# Reading a Nanobody Interface on a HIT Domain Protein

The target was a HIT domain-containing protein from Bacillota, a member of a family named for its histidine triad motif.

Target sequence: MKCIFCSCIETSQILAETDHFILVYDINPIQKGHLLIISKQHYENIREVPKQVLVELILLEQQVTEIIETNFDVLGVTVMQNNGRVMDEGTHFHVHIIPRYTDDCFWANQKVKQHELLQEQLSHYLKEQLHPGFQ

The binder was a nanobody, a single antibody domain that contacts its target mainly through three loops, CDR1, CDR2 and CDR3. Residues are numbered sequentially along each chain.

Starting binder sequence: QVQLVESGGGLVQAGGSLRLSCAASGFTVSLHTVAWYRQAPGKEREWVAAIGGLTGSTRYADSVKGRFTISRDNAKNTVYLQMNSLKPEDTAVYYCNVLRRRWGGPPENYWGQGTQVTVSA

A model of the two together, with the target as the first chain:
């Protein structure tokens, strides 16, 4: 069965719970200590997340990063999230927190097929469309 | 299991002060929003104040702004409501509340037993 259980996380897996998020270990970790922050509400994109919930998320990311960096001998922490159709089916909005080490080859192991994107157009739209109060 | 236990109510003269306590168990007050409500005789329960979980931000009903202060002691897992410049219209049973948004189910409100505050003229 492919990923069908965005609601099947068992209580025993929950490491911490906030108003809008839970913290669990990733079941397919890239590195020991690979965590997920998962939204309780089903969002499919960061664009859907209310402003006050985004603040809660960033504060949780900050605290988890600090806990890892102050208590373990790591190089740092990588925080990443998929948005839109690149998220696996049967999941919803979540953030990866990955401990990083010297020589872990995290970036070197990425094999990314190149696609075209007109960077001058992207720059134009960023300059034109970023505004205070952008939704 | 979630429990909320209020204390610190009593009889006080107008202009006086009281501090209410809400001892919480079954959840962490620094990770979940906790609120105070009150209910006067014959009236509906009304929101008074809240302190956000991770945000720690405080909010107050207009009727109590500048007179009441919500705070918490994370080590004791306890939320407080400092009530100053009390008025007879503050007379009510005060309740502590947490709303738990559940994974895969409806959100649930949890309430304490309440503590009586009586403000005499």
């Amino acid at each position: 069965m492919k990923c069908i259980f965005c609601s099947c996380i068992e209580t025993s897996q929950i490491l911490a719970e906030t108003d809008h998020f839970i913290l669990v270990y990733d079941i397919n970790p890239i590195q020991k200590g690979h965590l997920l922050i998962i939204s309780k509400q089903h969002y499919e994109n960061i664009r859907e997340v209310p402003k006050q919930v985004l603040v809660e998320l960033i504060l949780l990311e900050q605290q988890v990063t600090e806990i890892i960096e102050t208590n373990f001998d790591v190089l740092g922490v990588t925080v990443m999230q998929n948005n839109g159709r690149v998220m696996d089916e049967g999941t919803h909005f979540h953030v990866h927190i990955i401990p990083r080490y010297t020589d872990d080859c995290f970036w070197a192991n990425q094999k990314v097929k190149q696609h075209e994107l007109l960077q001058e157009q992207l720059s134009h739209y960023l300059k034109e469309q970023l505004h205070p109060g952008f939704q | 299991q979630v429990q909320l236990v209020e204390s610190g109510g009593g009889l006080v003269q107008a202009g006086g002060s009281l501090r209410l306590s809400c001892a919480a168990s079954g959840f962490t007050v620094s990770l979940h929003t906790v609120a105070w409500y009150r209910q006067a005789p014959g009236k509906e329960r009304e929101w008074v104040a809240a302190i956000g979980g991770l945000t720690g931000s405080t909010r107050y009903a207009d009727s109590v702004k500048g007179r009441f202060t919500i705070s918490r002691d994370n080590a004791k897992n306890t939320v407080y409501l400092q009530m100053n410049s009390l008025k007879p219209e503050d007379t009510a049973v005060y309740y502590c509340n947490v709303l738990r948004r559940r994974w895969g189910g409806p959100p649930e409100n949890y309430w304490g037993q309440g503590t009586q505050v009586t403000v005499s003229a």

All structures and binding outcomes below came from computation; none was measured.

The site combined greasy and charged surface. Target residues C6, I9, I22 and I38 offered a hydrophobic patch, with K40 at its side. E17, T18, D19 and H20 formed a polar stretch, and E56, L59 and L60 lay on a helix. In the starting model, binder W103 (CDR3) covered the patch, R100 (CDR3) formed a salt bridge with target E17, and R101 (CDR3) bonded to target H20 and K40. L31, H32 and T33 (CDR1) lined the E17 to D19 stretch, while L54 (CDR2) rested on T18, E56 and L60.

Each mutant below is compared with the parent sequence, meaning the best design up to that point.

## 1. H32L, W103L and G104A

When H32L, W103L and G104A were introduced into the parent sequence, predicted binding to the target declined sharply. H32 had hydrogen-bonded to the backbone of target E17, and W103 had covered I9, I22, I38 and K40. G104 had no steady contact. The model could not place this mutant with confidence, so its new contacts cannot be read. Two swaps exchanged ring side chains for smaller leucine, which may have cost contact area, but no single swap can be blamed. The parent sequence stayed as it was.

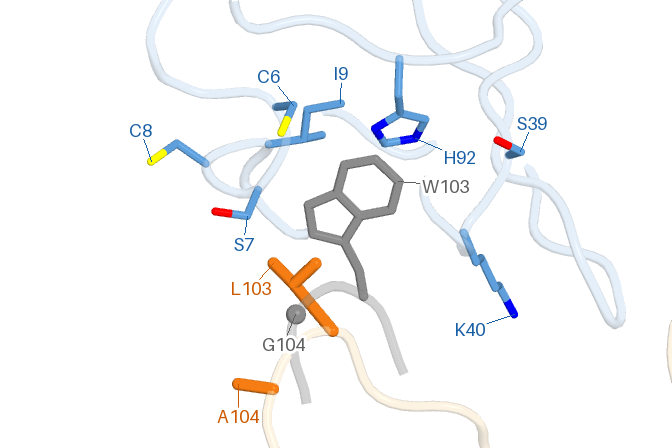
W103L and G104A laid onto the earlier pose, with old side chains gray, new ones orange and target residues, including C6, I9 and K40, blue. In every panel, a dashed line is a polar contact in that particular model; the text counts only contacts that most of the models share.

## 2. L31F, R100I and R101L

Given L31F, R100I and R101L, the model expected binding that was greatly diminished. In the parent sequence, L31 touched target T18 and shared a backbone hydrogen bond with D19, R100 paired with E17, and R101 reached H20 and K40. No trustworthy pose emerged for the mutant. Isoleucine and leucine carry no charge, so the loss of the salt bridge to E17 is a plausible contributor. None of the swaps was kept.

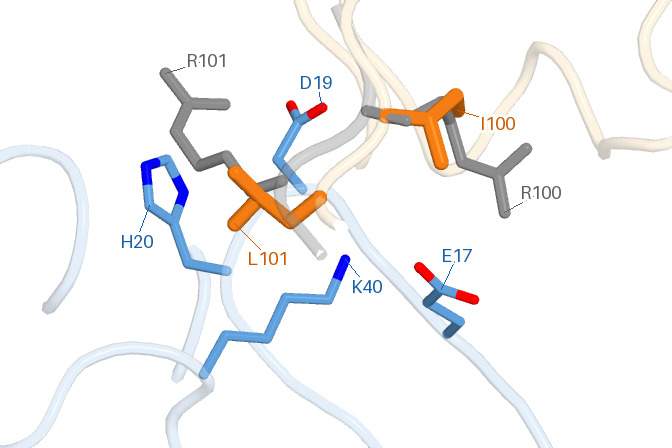
R101L and R100I laid onto the earlier pose, near target E17, D19, H20 and K40.

## 3. L31F, T55I and R101L

The binder with L31F, T55I and R101L was predicted to bind the target far less avidly than the parent sequence. T55, in CDR2, had only grazed target V55 and L59, whereas R101 had hydrogen-bonded to H20 and lain against it. The modelled placement was again uncertain. Leucine at 101 cannot form the side-chain hydrogen bond that arginine made, which may have mattered, though the three swaps were not separated. The parent sequence carried on unchanged.

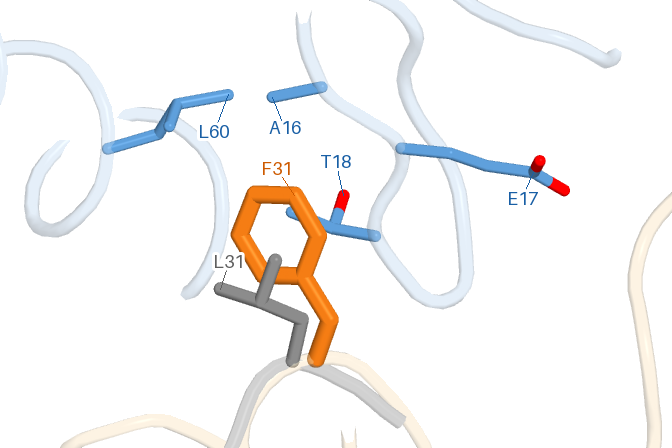
L31F laid onto the earlier pose, near target A16, E17, T18 and L60.

## 4. H32L, S57E and W103L

After H32L, S57E and W103L, the binder was predicted to bind much tighter. L32 gave up the hydrogen bond to the backbone of target E17 but lay against E17, T18 and D19. L103 still covered I9, I22 and K40, exchanging I38 for C6. S57, in the CDR2 region, made no steady contact before or after becoming glutamate.

The first mutant shared H32L and W103L, so the gap between the two came from having S57E rather than G104A. Alanine at 104 may have been harmful, glutamate at 57 helpful, or both; the contacts do not say. All three swaps were carried forward into a new parent sequence.

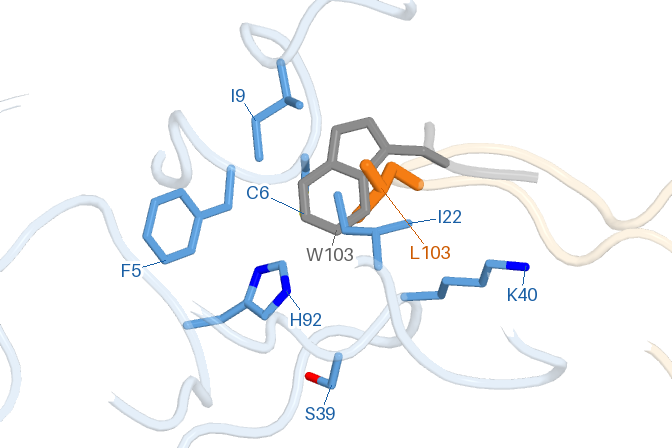
W103L near target F5, C6, I9, I22 and K40.

## 5. L54G, R100F and G104T

With L54G, R100F and G104T, the binder was predicted to rank far below the parent sequence. L54 had rested on target E56, L59 and L60, R100 had held its salt bridge with E17, and G104 had brushed C6. The mutant's pose could not be trusted. Glycine has no side chain to cover the helix and phenylalanine has no charge to offer E17, so either loss could have contributed. The parent sequence was retained.

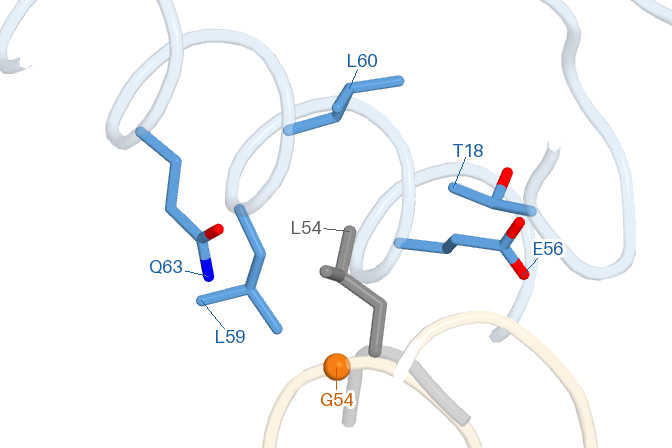
L54G laid onto the earlier pose, near target T18, E56, L59, L60 and Q63.

## 6. R100N, R101S and L103I

Annotation for the binder: R100N, R101S and L103I made it bind the target worse, by prediction. This pose was readable. N100 replaced the salt bridge with hydrogen bonds to target E17 and K40. S101 kept its backbone hydrogen bond to K40 but lost H20 altogether. I103 actually touched more of the patch, reaching F5, I9, I22, I38, K40 and H92, while the unchanged L32 lost its contact with E17. The extra greasy contact apparently did not make up for the lost charge pairing and H20 contact. The swaps were dropped.

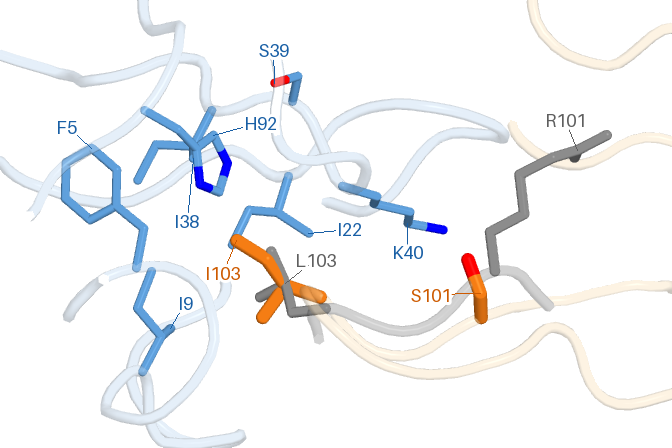
L103I and R101S near target F5, I9, I22, I38, K40 and H92.

## 7. L31A, L32K and R101K

When L31A, L32K and R101K were introduced into the parent sequence, predicted binding fell steeply. L31 and L32 had both lain along the target's T18 and D19 region, and R101 had served H20 and K40. The model gave no reliable placement. Alanine is much smaller than leucine and lysine is charged, so CDR1 probably lost greasy contact. R101K was the mildest change, keeping the positive charge, but its own effect stayed hidden. The parent sequence stood.

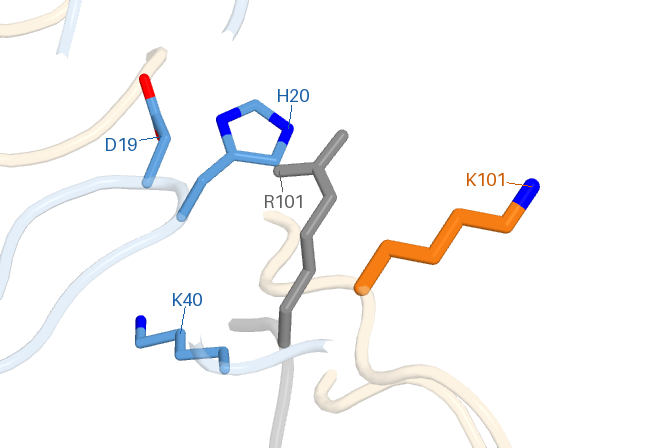
R101K laid onto the earlier pose, near target D19, H20 and K40.

## 8. L31N, T55L and L103M

Given L31N, T55L and L103M, the model expected far weaker binding. L31 had touched target T18, T55 had rested on L59, and L103 had covered C6, I9, I22 and K40. No confident pose was available to show what replaced these contacts. Asparagine is polar where leucine was greasy, which may have weakened the CDR1 contact; methionine at 103 remained hydrophobic and could not be judged separately. Nothing was carried forward.

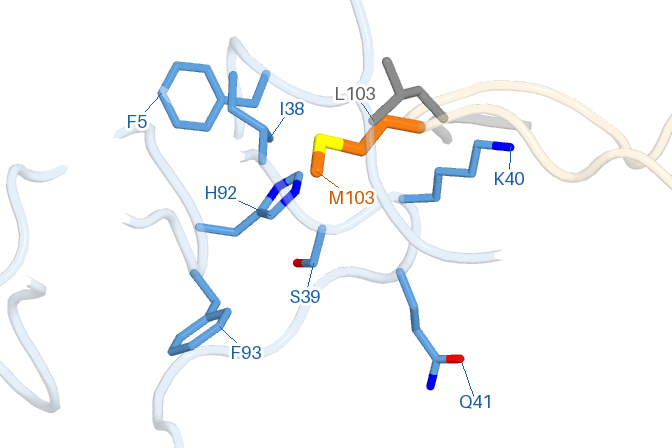
L103M laid onto the earlier pose, near target F5, I38, K40 and H92.

## 9. L31Y, L54F and R102G

The binder with L31Y, L54F and R102G was expected to bind the target much less avidly than the parent sequence. L31 and L54 had contacted T18 and the E56 to L60 helix respectively, while R102, in CDR3, had only skimmed K40. The mutant could not be placed reliably. Tyrosine and phenylalanine are both larger than leucine, and may have fitted poorly in the space available. The parent sequence was left alone.

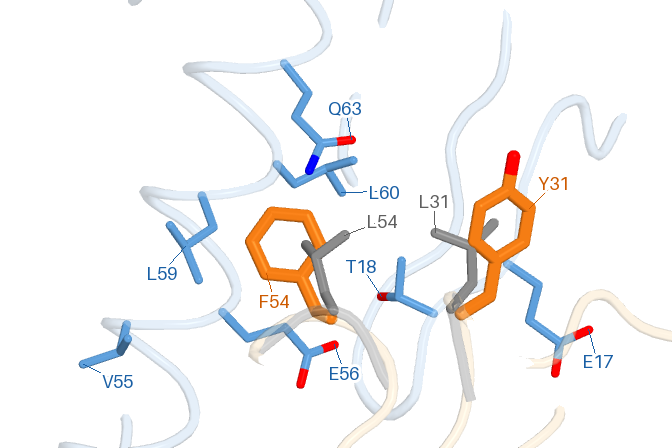
L54F and L31Y laid onto the earlier pose, near target E17, T18, E56, L59 and L60.

## 10. L32Y, L54H and T55Y

After L32Y, L54H and T55Y, the binder was predicted to bind far more loosely. L32 had covered target E17, T18 and D19, L54 had rested on E56, L59 and L60, and T55 had touched L59. With no dependable pose, the replacements' contacts are unknown. All three swaps brought in rings, and histidine is also more polar than leucine, so poor fit is a reasonable guess. The parent sequence remained in place.

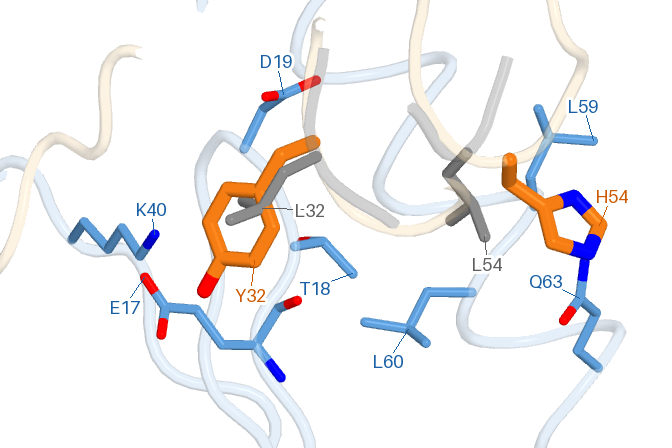
L54H and L32Y laid onto the earlier pose, near target E17, T18, D19, L59 and L60.

## 11. L31E, T33I and R101Y

With L31E, T33I and R101Y, the binder was predicted to rank far below the parent sequence. T33 had hydrogen-bonded to target D19 through both backbone and side chain, next to L31 with its own backbone bond to D19. The mutant's pose was not credible enough to read. Glutamate at 31 put negative charge near the acidic E17 and D19, so repulsion may have contributed, as may the loss of threonine's hydroxyl. All three swaps were set aside.

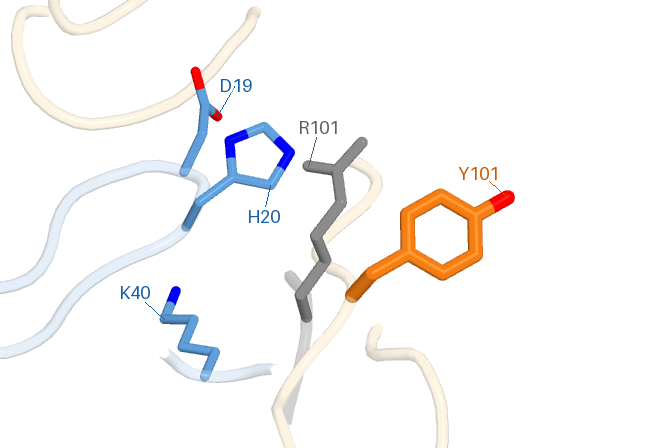
R101Y laid onto the earlier pose, near target D19, H20 and K40.

## 12. L99E, R101K and L103M

Annotation for the binder: L99E, R101K and L103M made it bind the target better, by prediction. K101 still lay against target H20 and kept its backbone hydrogen bond to K40, though the side-chain bond to H20 was gone. M103 held C6, I22 and K40, trading I9 for F5. Position 99, in CDR3, had no steady contact either way. Lysine preserved the positive charge and methionine the greasy character, but these contacts alone do not explain the gain. All three swaps entered the new parent sequence.

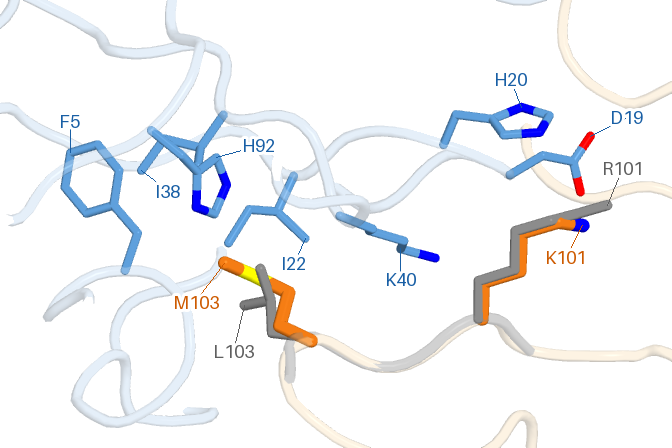
L103M and R101K near target F5, H20, I22, I38 and K40.

## 13. L32H, K101R and M103Y

When L32H, K101R and M103Y were introduced into the parent sequence, predicted binding declined heavily. H32 regained a hydrogen bond to the backbone of target E17 but lost D19. R101 kept its backbone bond to K40 yet no longer touched H20. Y103 made many contacts, with hydrogen bonds to the backbone of F5, S7, C8 and I9 and broad packing around them, but it lost K40. This richer set of contacts does not explain the fall; a longer contact list is no guarantee of a better score. The parent sequence was kept.

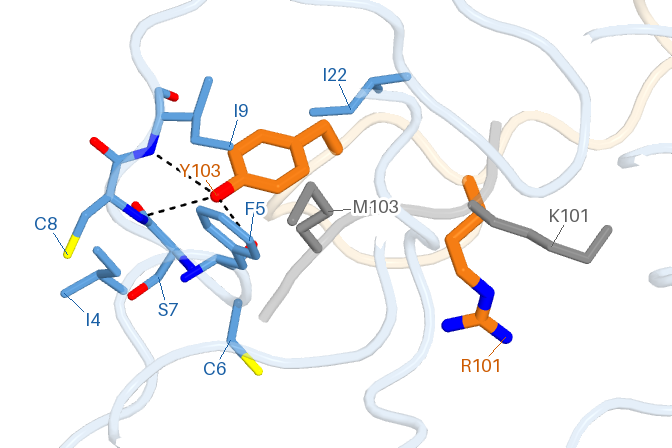
M103Y and K101R near target F5, C6, S7, C8, I9 and I22.

## 14. L31F, L54N and K101Y

Given L31F, L54N and K101Y, the model expected severely diminished binding. F31 reproduced the contacts of L31 with target T18 and D19. N54 kept T18 and E56 and added a hydrogen bond to the E56 backbone, but lost L60. The neighboring G53 gained a backbone bond to D19. Y101, by contrast, lost both H20 and the bond to K40. Losing those contacts, along with lysine's charge, probably outweighed the new bonds. The swaps went no further.

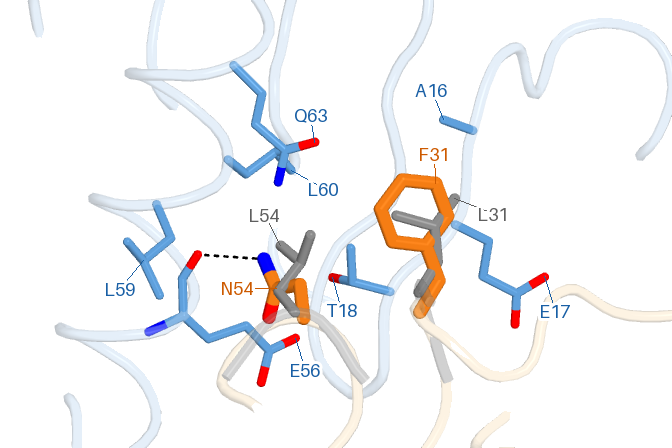
L54N and L31F near target T18, E56, L59 and L60.

## 15. L31E, L54M and K101T

The binder with L31E, L54M and K101T was predicted to bind the target far less avidly than the parent sequence. L31 had touched T18, L54 had rested on T18, E56 and L60, and K101 had lain against H20. The model did not settle on a convincing pose. Glutamate again brought negative charge close to target E17 and D19, a likely liability, while threonine removed lysine's positive charge. The parent sequence was unchanged.

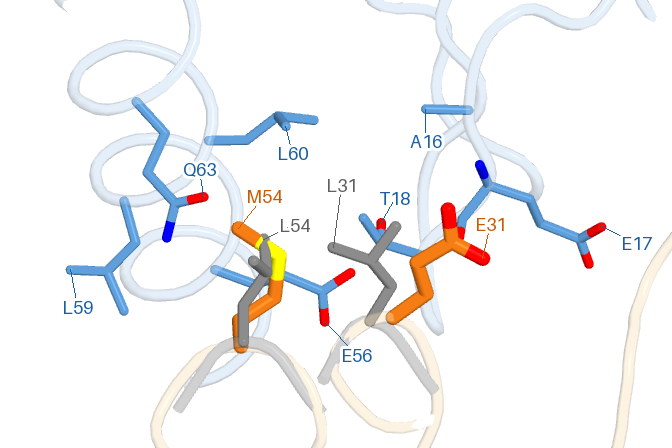
L54M and L31E laid onto the earlier pose, near target E17, T18, E56 and L60.

## 16. L31F, L54F and T55D

After L31F, L54F and T55D, the binder was predicted to bind more loosely. F31 again matched the contacts of L31. F54 kept target T18 and L60 and picked up L59 and Q63, but lost E56. D55 gave up a faint touch on L59. The bulkier ring at 54 may have sat less favorably than leucine, though the contacts do not settle the matter. These swaps were not adopted.

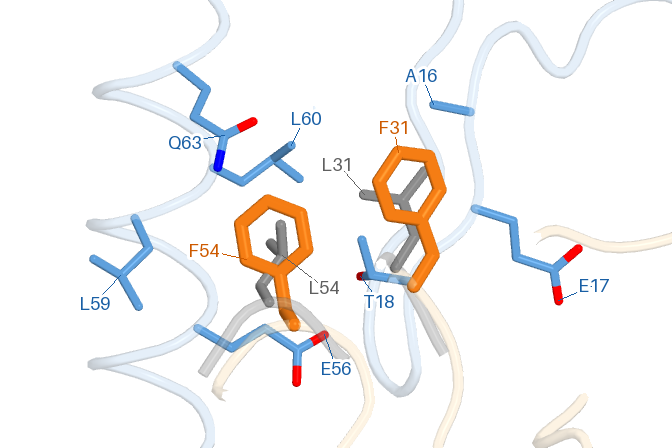
L54F and L31F near target T18, E56, L59, L60 and Q63.

## The final design

The best design overall was the mutant from section 12. It carried H32L, S57E, L99E, R101K and W103M relative to the start, and was predicted to bind far better than that starting sequence.

Final binder sequence: QVQLVESGGGLVQAGGSLRLSCAASGFTVSLLTVAWYRQAPGKEREWVAAIGGLTGETRYADSVKGRFTISRDNAKNTVYLQMNSLKPEDTAVYYCNVERKRMGGPPENYWGQGTQVTVSA

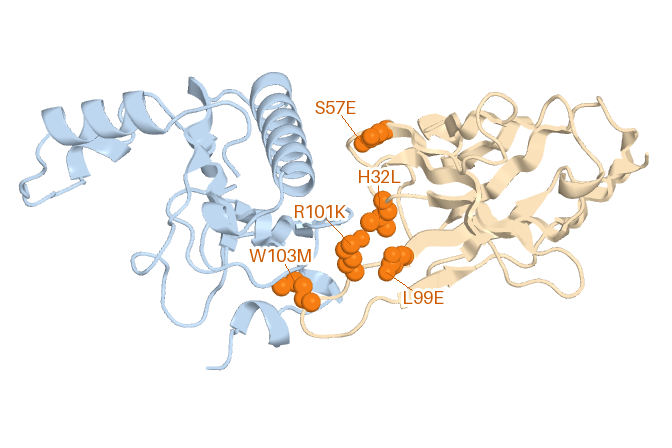
The whole final complex, with the target pale blue, the binder pale orange and the side chains that differ from the start shown as orange spheres.

## What this target wants from a binder

The predictions favored a greasy CDR1 edge. Leucine at 31 was never bettered: phenylalanine could copy its contacts, but every mutant carrying it ranked lower, as did those with alanine, asparagine, tyrosine or glutamate. Leucine at 32 was part of the first improvement, and lysine, tyrosine and histidine all appeared in mutants that lost ground. T33, with its paired hydrogen bonds to target D19, was best left alone on the limited evidence of one swap.

In CDR2, leucine at 54 suited the surface around target T18, E56 and L60. Glycine, asparagine, histidine, phenylalanine and methionine all came in losing combinations. No change at 55 helped either.

In CDR3, the predictions favored arginine at 100, facing target E17, and a basic residue at 101, near H20 and K40. Lysine at 101 appeared in both a losing and a winning mutant, so its partners mattered. Position 103 wanted a flexible, greasy side chain: leucine and then methionine featured in the improvements, though each also appeared in a failure. Tyrosine there made more contacts in a much poorer mutant.

The things to avoid were negative charge at 31, loss of positive charge at 100 or 101, and, more tentatively, replacing G104. Glutamates at 57 and 99 arrived with the gains but touched nothing steadily, so their value remains open. Because swaps were always made in groups, these are leanings to test one at a time.